# Substitutions in a minibinder against NudK

The target is the GDP-mannose pyrophosphatase NudK from Actinomycetes.

Target sequence: MTAGIDTPDRRGRTGLDRAGRDLTGNPRVKVRDVQVLSSHWYVLRNTVFDYQDRHGRWTTHERETHDRGNGATILLYNRERRTVVLIRQFRYPAYVNGHPDGMLLETPGGLLDEDRPEDAVRRETAEETGYVIGELEHVVDAYMSPGSVTEIVHCYAAPVEGEPQIAGAAGLAEEGEDIEVVELPFDRALAMTRDGGITDAKTIMLLQWAALDGPFARA

Starting binder sequence: MIHTRDEIIESAKTKKEAERKVLEALDYYGYHEEDYDFERIVRKDENGEIVFIVIAELNEERYRRRQ

Backbone model:
């Protein structure tokens, strides 16, 4: 039995929707053992597996995987003002890795928490920014750091107008969220993806998508 | 609050008031609103109350073009 594949995190969640002991999508991969190294906020596992190279030779590998579940994120844009709405929050992992103050500017979003991606992104948008959004555009699904993290992020975009419909939103205090809601000119946000002012990958990707193929693309 | 040619920052309990303070400062110093980029921030203070912050930051290129 390959223990630990379906072990939920401390909040009872797992990102492994098809987790199972018999992963069969690649016959050149044979999982031998899965060990839970840590199960706290998220699950860190070590997997031992055999991999068959292109010459048919089997070798044994070990990979640590960080399972935090899957997420959804959204680029909120105001066409009239030519602005985007982002959030700013403290990210301890970036801080300990040398980010000056750990305060990253990001597209709103969060973990799915058993919701469909569209429902999760609507919930997170309302909670974090106060905007109630209508129709969504799906942009891309992306693995954020596939060398060690299992997370896939479902990326969306939606227009906003005027002011947030839900006053006083800026994260949930009882969940320890301290979020700034930041509206800024699109051209400034786009420039920040190139000068180090925005370093969150999903946010860079969505801002650049907006310029290339999205709402602010030049005809 | 910060008031320099390059940056005007004001805060208030409403977005309109924070914006009004920034626009009044620009006008008082004789600066032109169209030379600035505006950033708008909403956050909670230490007491959990909502604070609106408006930042006008000089766009050097547009400023030079006006001169």
């Amino acid at each position: 039995m390959t223990a630990g594949i379906d072990t939920p995190d401390r909040r009872g969640r797992t990102g492994l929707d098809r987790a199972g002991r018999d992963l069969t999508g690649n016959p050149r991969v044979k999982v031998r053992d899965v060990q839970v190294l840590s199960s706290h906020w998220y699950v860190l596992r070590n997997t031992v597996f055999d991999y068959q190279d292109r010459h048919g030779r089997w070798t044994t590998h070990e990979r640590e995987t960080h399972d935090r579940g899957n997420g959804a994120t959204i680029l909120l844009y105001n066409r009239e003002r030519r602005t985007v709405v982002l959030i700013r929050q403290f990210r301890y992992p970036a801080y300990v890795n040398g980010h000056p103050d750990g305060m990253l500017l990001e597209t709103p979003g969060g973990l799915l928490d058993e919701d469909r991606p569209e429902d999760a992104v609507r919930r997170e948008t309302a909670e974090e920014t106060g905007y109630v959004i209508g129709e969504l555009e799906h942009v891309v699904d992306a693995y954020m750091s596939p060398g060690s993290v299992t997370e896939i992020v479902h990326c969306y975009a939606a227009p906003v107008e005027g002011e947030p419909q839900i006053a006083g939103a800026a994260g949930l205090a009882e969940e320890g969220e301290d979020i700034e809601v930041v509206e800024l000119p699109f051209d400034r946000a786009l420039a920040m993806t190139r000068d180090g002012g925005i370093t969150d990958a999903k946010t860079i990707m969505l801002l650049q998508w907006a310029a290339l193929d999205g709402p602010f693309a030049r005809a | 609050m910060i008031h320099t040619r390059d940056e005007i920052i004001e805060s208030a309990k409403t977005k309109k008031e924070a914006e009004r303070k920034v626009l009044e400062a620009l006008d008082y110093y004789g600066y032109h609103e169209e030379d600035y980029d505006f950033e708008r921030i909403v956050r909670k203070d230490e007491n959990g109350e909502i604070v609106f912050i408006v930042i006008a930051e000089l766009n050097e290129e547009r400023y030079r073009r006006r001169q």

Every structure and binding effect described here is a computational prediction, not a measurement.

## 1. I to Q at position 50

After I to Q at position 50, the predicted affinity is about the same. On binder strand 4, I50 rests against target G168. Glutamine keeps that contact and adds a hydrogen bond to the backbone of target A169, without evident benefit. The starting binder remains the parent sequence.

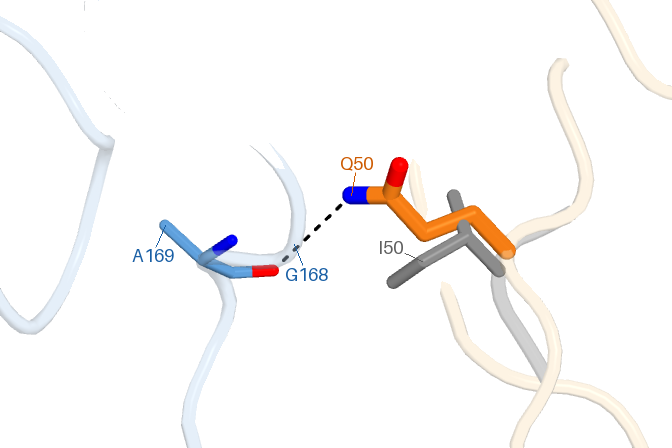
I to Q at position 50 beside target G168 and A169, with the old side chain gray, the new one orange and target residues blue. The close-ups each come from a single predicted structure, whose polar contacts are dashed; the text counts only contacts that most of the models share.

## 2. R to F at position 40

The computed binding call for R to F at position 40 is a loss. R40, on binder strand 3, shares a backbone hydrogen bond with target E183, whereas the variant has no reliable placement. An aromatic ring may suit this acidic neighbor less well than arginine, which stays.

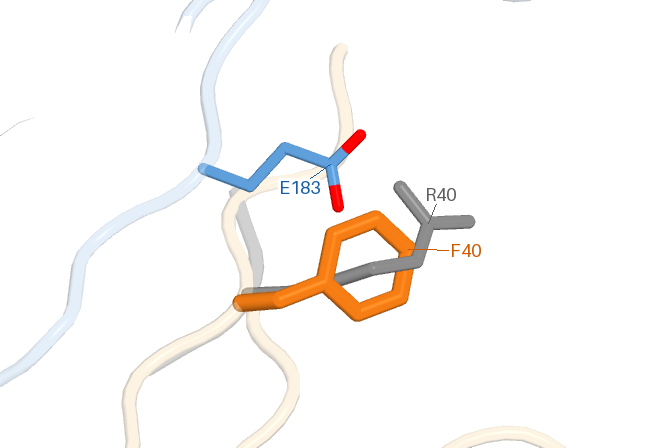
R to F at position 40, with target E183.

## 3. R to A at position 40, R to K at position 43

The binder bearing R to A at position 40 and R to K at position 43 is predicted to underperform the parent sequence. These strand 3 arginines meet target E183 and E180, respectively. The variant docks uncertainly, and either substitution could be responsible. Neither is kept.

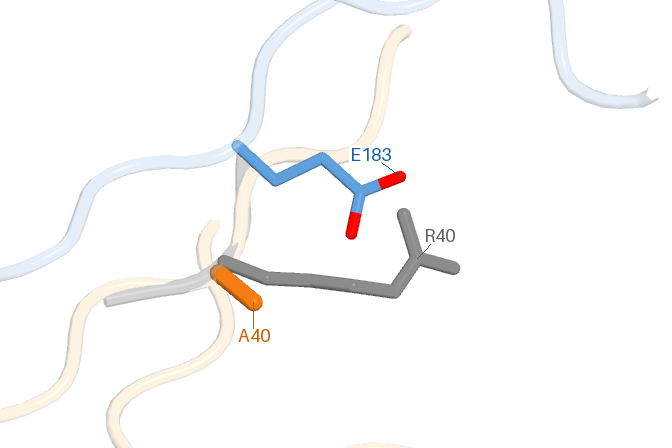
R to A at position 40, overlaid on the parent pose near target E183.

## 4. V to L at position 42

In this binder, V to L at position 42 does not appreciably alter modelled binding. Leucine preserves strand 3's backbone hydrogen bond with target V181 and also packs against that residue. The larger side chain appears tolerated, but the parent sequence keeps valine.

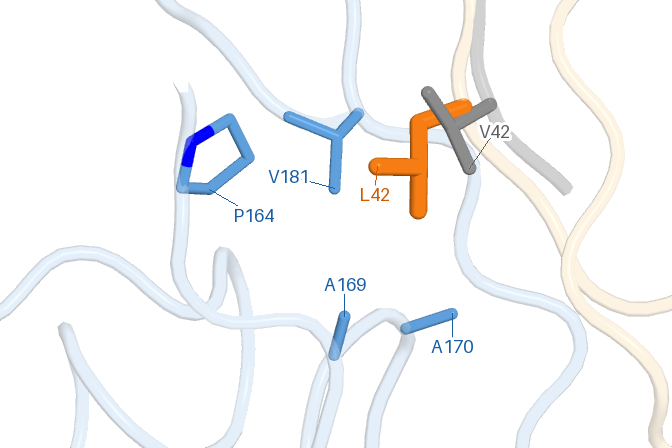
V to L at position 42, with target P164, A169, A170 and V181.

## 5. I to T at position 41

Relative to the parent sequence, I to T at position 41 makes the predicted interaction weaker. I41, on binder strand 3, lies against target E180 and V182. Threonine gives no dependable pose, perhaps because a smaller, polar side chain covers the target valine poorly. Isoleucine stays.

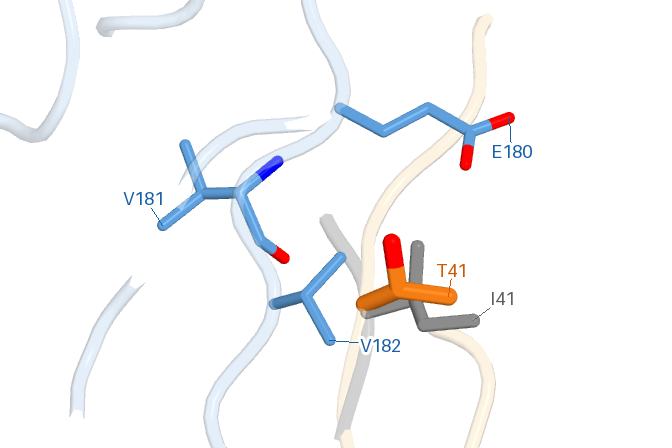
I to T at position 41, overlaid on the parent pose near target E180, V181 and V182.

## 6. R to P at position 40, V to L at position 42

Given R to P at position 40 and V to L at position 42, binding is expected to diminish. The original residues pair their backbones with target E183 and V181, while the variant's placement is uncertain. Leucine alone is tolerated, so suspicion falls on proline, which lacks an amide hydrogen for strand pairing. Both are dropped.

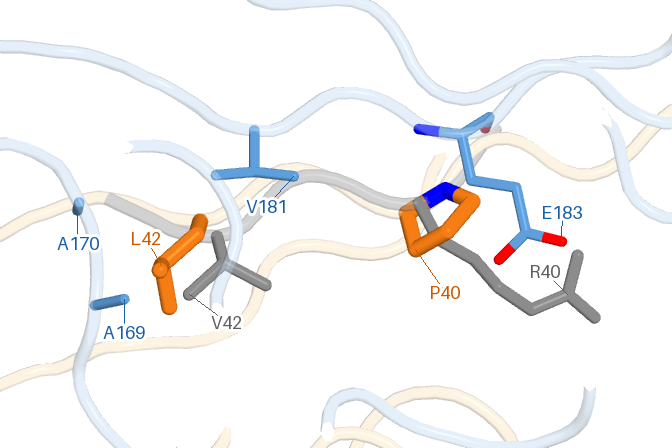
R to P at position 40 and V to L at position 42, overlaid on the parent pose near target V181 and E183.

## 7. V to I at position 42

After V to I at position 42, the predicted affinity is higher. Isoleucine retains the backbone bond to target V181 and reaches target P164, while binder I50 shifts from target G168 to I166. Unlike leucine, isoleucine adds bulk while keeping valine's strand-favoring β-branch, which may explain the difference. This variant becomes the parent sequence.

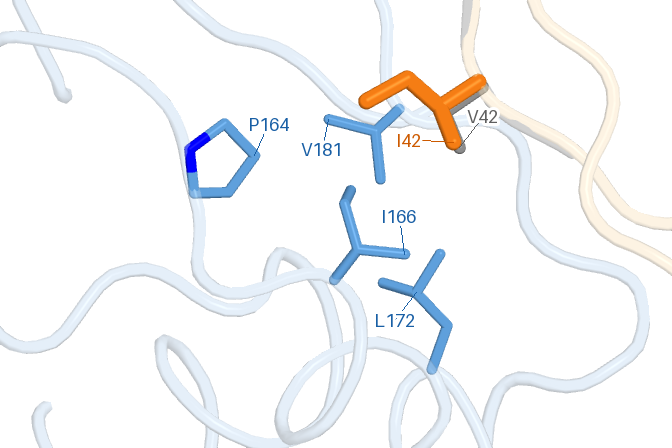
V to I at position 42, with target P164, I166, L172 and V181.

## 8. R to H at position 43

The computed binding call for R to H at position 43 is a large loss. In the parent sequence, R43 both packs against target E180 and forms a salt bridge with it. Histidine, shorter and mostly neutral, probably cannot replace that pairing, and no clear pose emerges. Arginine stays.

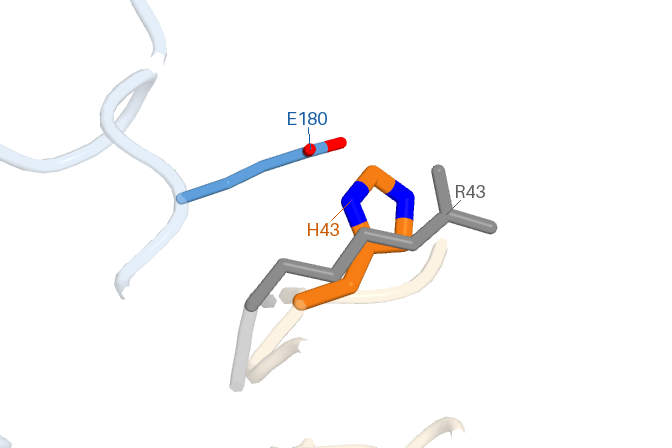
R to H at position 43, overlaid on the parent pose near target E180.

## 9. R to W at position 40, I to D at position 42

The binder bearing R to W at position 40 and I to D at position 42 falls far below the parent sequence in predicted binding and cannot be placed reliably. Tryptophan cannot make the salt bridge that R40 now forms with target E183, and aspartate puts a charge where I42 meets nonpolar target P164. Either could contribute, and neither is kept.

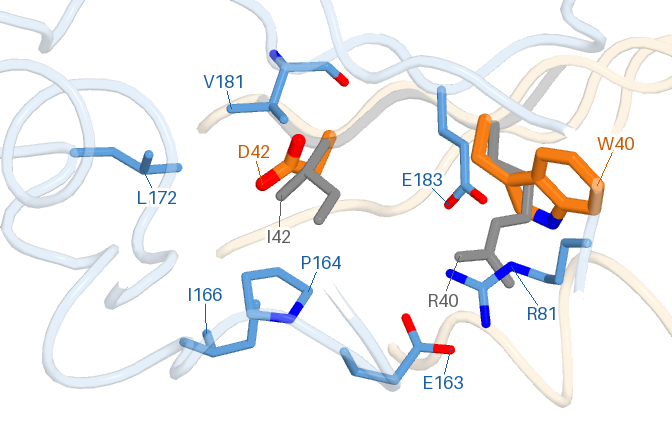
R to W at position 40 and I to D at position 42, overlaid on the parent pose near target P164, V181 and E183.

## 10. I to R at position 50

In this binder, I to R at position 50 reduces modelled binding. I50 now leans on target I166, and the variant docks ambiguously. A long, charged side chain may fit this nonpolar contact poorly, although neutral glutamine is tolerated in the starting binder. Isoleucine stays.

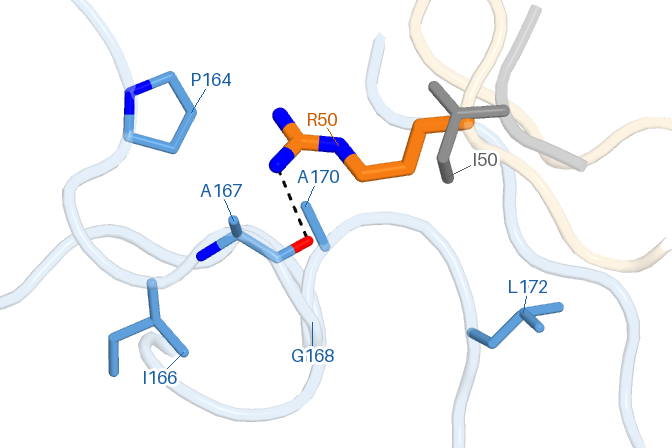
I to R at position 50, with target P164, I166, G168 and L172.

## 11. R to V at position 43

Relative to the parent sequence, R to V at position 43 makes the predicted interaction much weaker. Valine offers target E180 neither arginine's reach nor its charge, and yields no trustworthy pose. Together with the histidine result, this suggests a need for a long, positive side chain. R43 is retained.

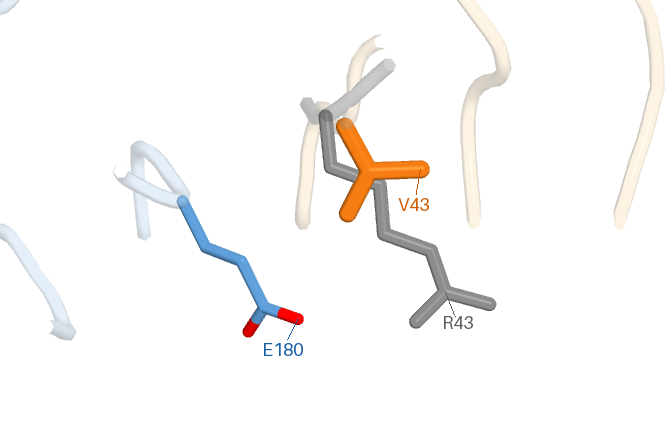
R to V at position 43, overlaid on the parent pose near target E180.

## 12. D to A at position 37

Given D to A at position 37, binding is expected to diminish. D37, on binder strand 3, only grazes target P185 and R188, and the variant's position is unresolved. Such slight contacts do not explain the loss, though attraction to the target arginine might matter. Aspartate stays.

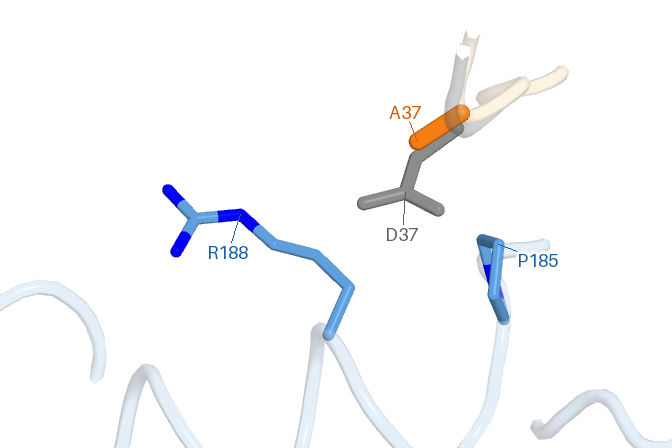
D to A at position 37, with target P185 and R188.

## 13. E to D at position 57

After E to D at position 57, the predicted affinity is essentially the same. Either acid on binder strand 4 forms a salt bridge with target R188, suggesting that charge matters more here than length. The parent sequence keeps glutamate.

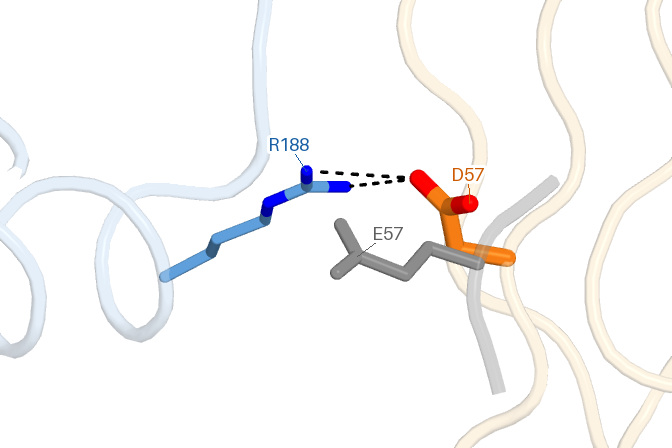
E to D at position 57, with target R188.

## 14. I to Y at position 41

The computed binding call for I to Y at position 41 is a large loss. Isoleucine fits against target E180 and V182, whereas tyrosine leaves the docking in doubt. Since threonine also loses, the site seems to prefer a medium-sized aliphatic side chain. I41 stays.

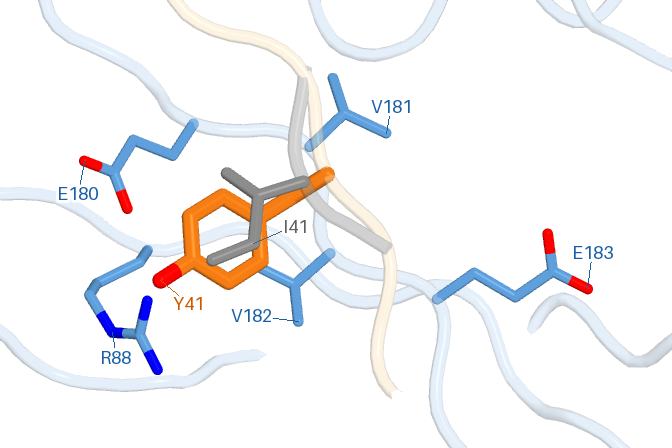
I to Y at position 41, overlaid on the parent pose near target R88, E180 and V182.

## 15. F to I at position 38, E to A at position 39

The binder bearing F to I at position 38 and E to A at position 39 is predicted to outperform the parent sequence. On binder strand 3, position 38 only skims the target before and after. Position 39 gives up a salt bridge with target R88 and packing against V182 for faint contact with target E183 and L184. These contacts do not explain the gain, and neither substitution can be credited alone. Both carry forward.

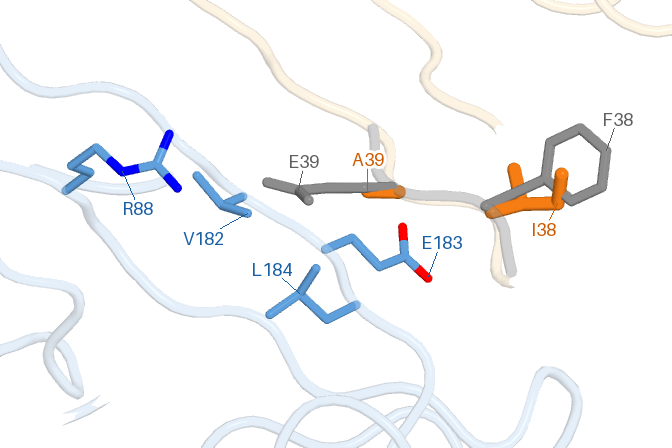
F to I at position 38 and E to A at position 39, with target R88, V182, E183 and L184.

## 16. K to M at position 15

In this binder, K to M at position 15 greatly boosts modelled binding. On binder helix 1, lysine forms a salt bridge with target E163, which methionine scarcely contacts. Elsewhere, binder K44 gains hydrogen bonds to the backbones of target L172 and A173 and packs against A173, while binder I41 loses its packing against target E180. The gain may reflect a shift in how the binder sits. M15 joins the parent sequence.

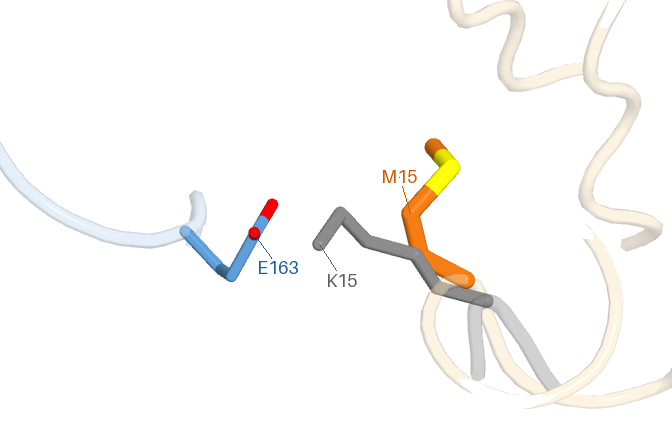
K to M at position 15, with target E163.

## 17. K to H at position 44

Relative to the parent sequence, K to H at position 44 makes the predicted interaction neither clearly stronger nor weaker. K44, on binder strand 3, hydrogen-bonds to the backbones of target L172, A173 and E174. Histidine instead rests on target A170, and binder I42 loses a contact with target I166. Those hydrogen bonds thus seem replaceable, and unlikely to explain the methionine gain alone. Lysine stays.

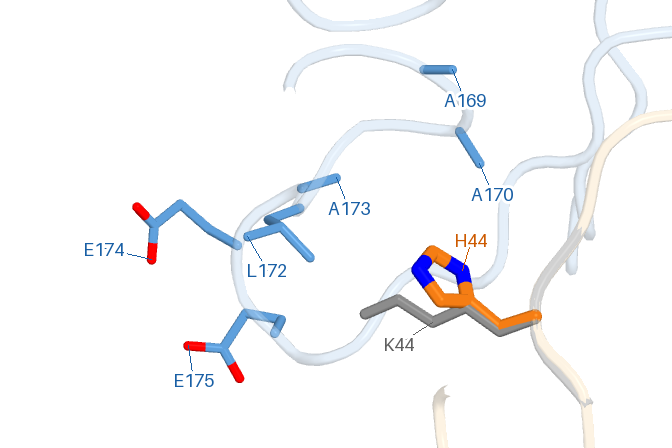
K to H at position 44, with target A170, L172, A173 and E174.

## 18. I to V at position 38

Given I to V at position 38, binding is expected to be roughly unaltered. Both side chains merely brush target E183 and P185, so the extra methyl group probably contributes little. Isoleucine is retained.

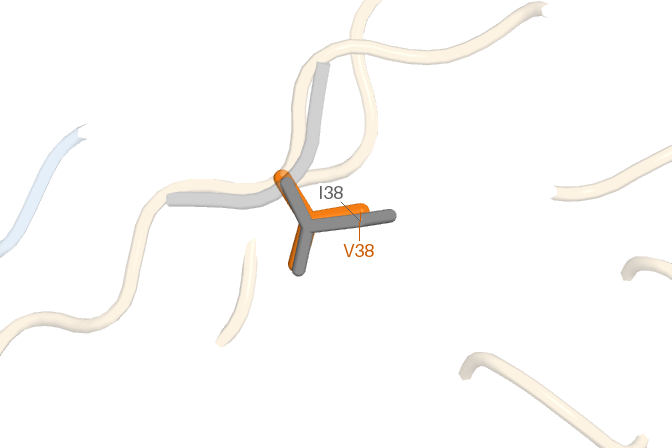
I to V at position 38, with no target residue close enough to be drawn.

## What the predictions favor

The best design combines K to M at position 15, F to I at position 38, E to A at position 39 and V to I at position 42. Its predicted binding is far better than the starting binder's, and its interface is modelled with confidence.

Final binder sequence: MIHTRDEIIESAKTMKEAERKVLEALDYYGYHEEDYDIARIIRKDENGEIVFIVIAELNEERYRRRQ

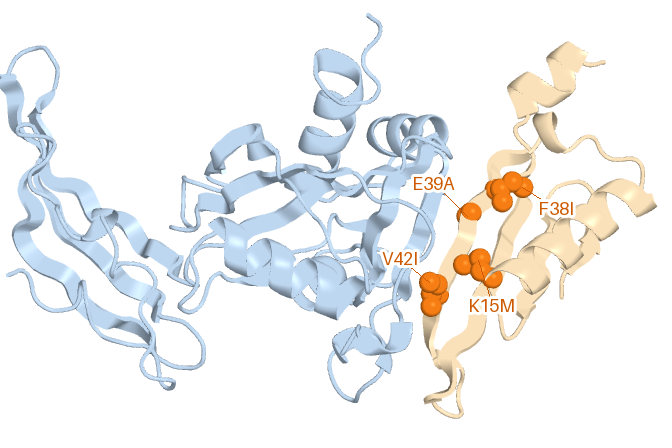
The final complex, with the target pale blue, the binder pale orange and side chains that differ from the start as orange spheres.

The predictions favor a binder strand whose backbone pairs with target E183 and V181 through positions 40 and 42. Arginines at binder positions 40 and 43 face target glutamates, with R40 bridging to E163 and E183 and R43 lying against E180. Binder I41 covers target V182, while binder I42, I50 and F52 gather around target I166. Near target R188, the favored residues are aspartate at position 37 and either acid at 57.

Not every salt bridge is worth keeping: methionine is favored over lysine at position 15, as is the I38 and A39 pair over F38 and E39. Position 38 also accepts valine, and 44 accepts histidine. The predictions argue against replacing either arginine, putting proline in the paired strand, using threonine or tyrosine at 41, or bringing charge into the nonpolar cluster around target I166.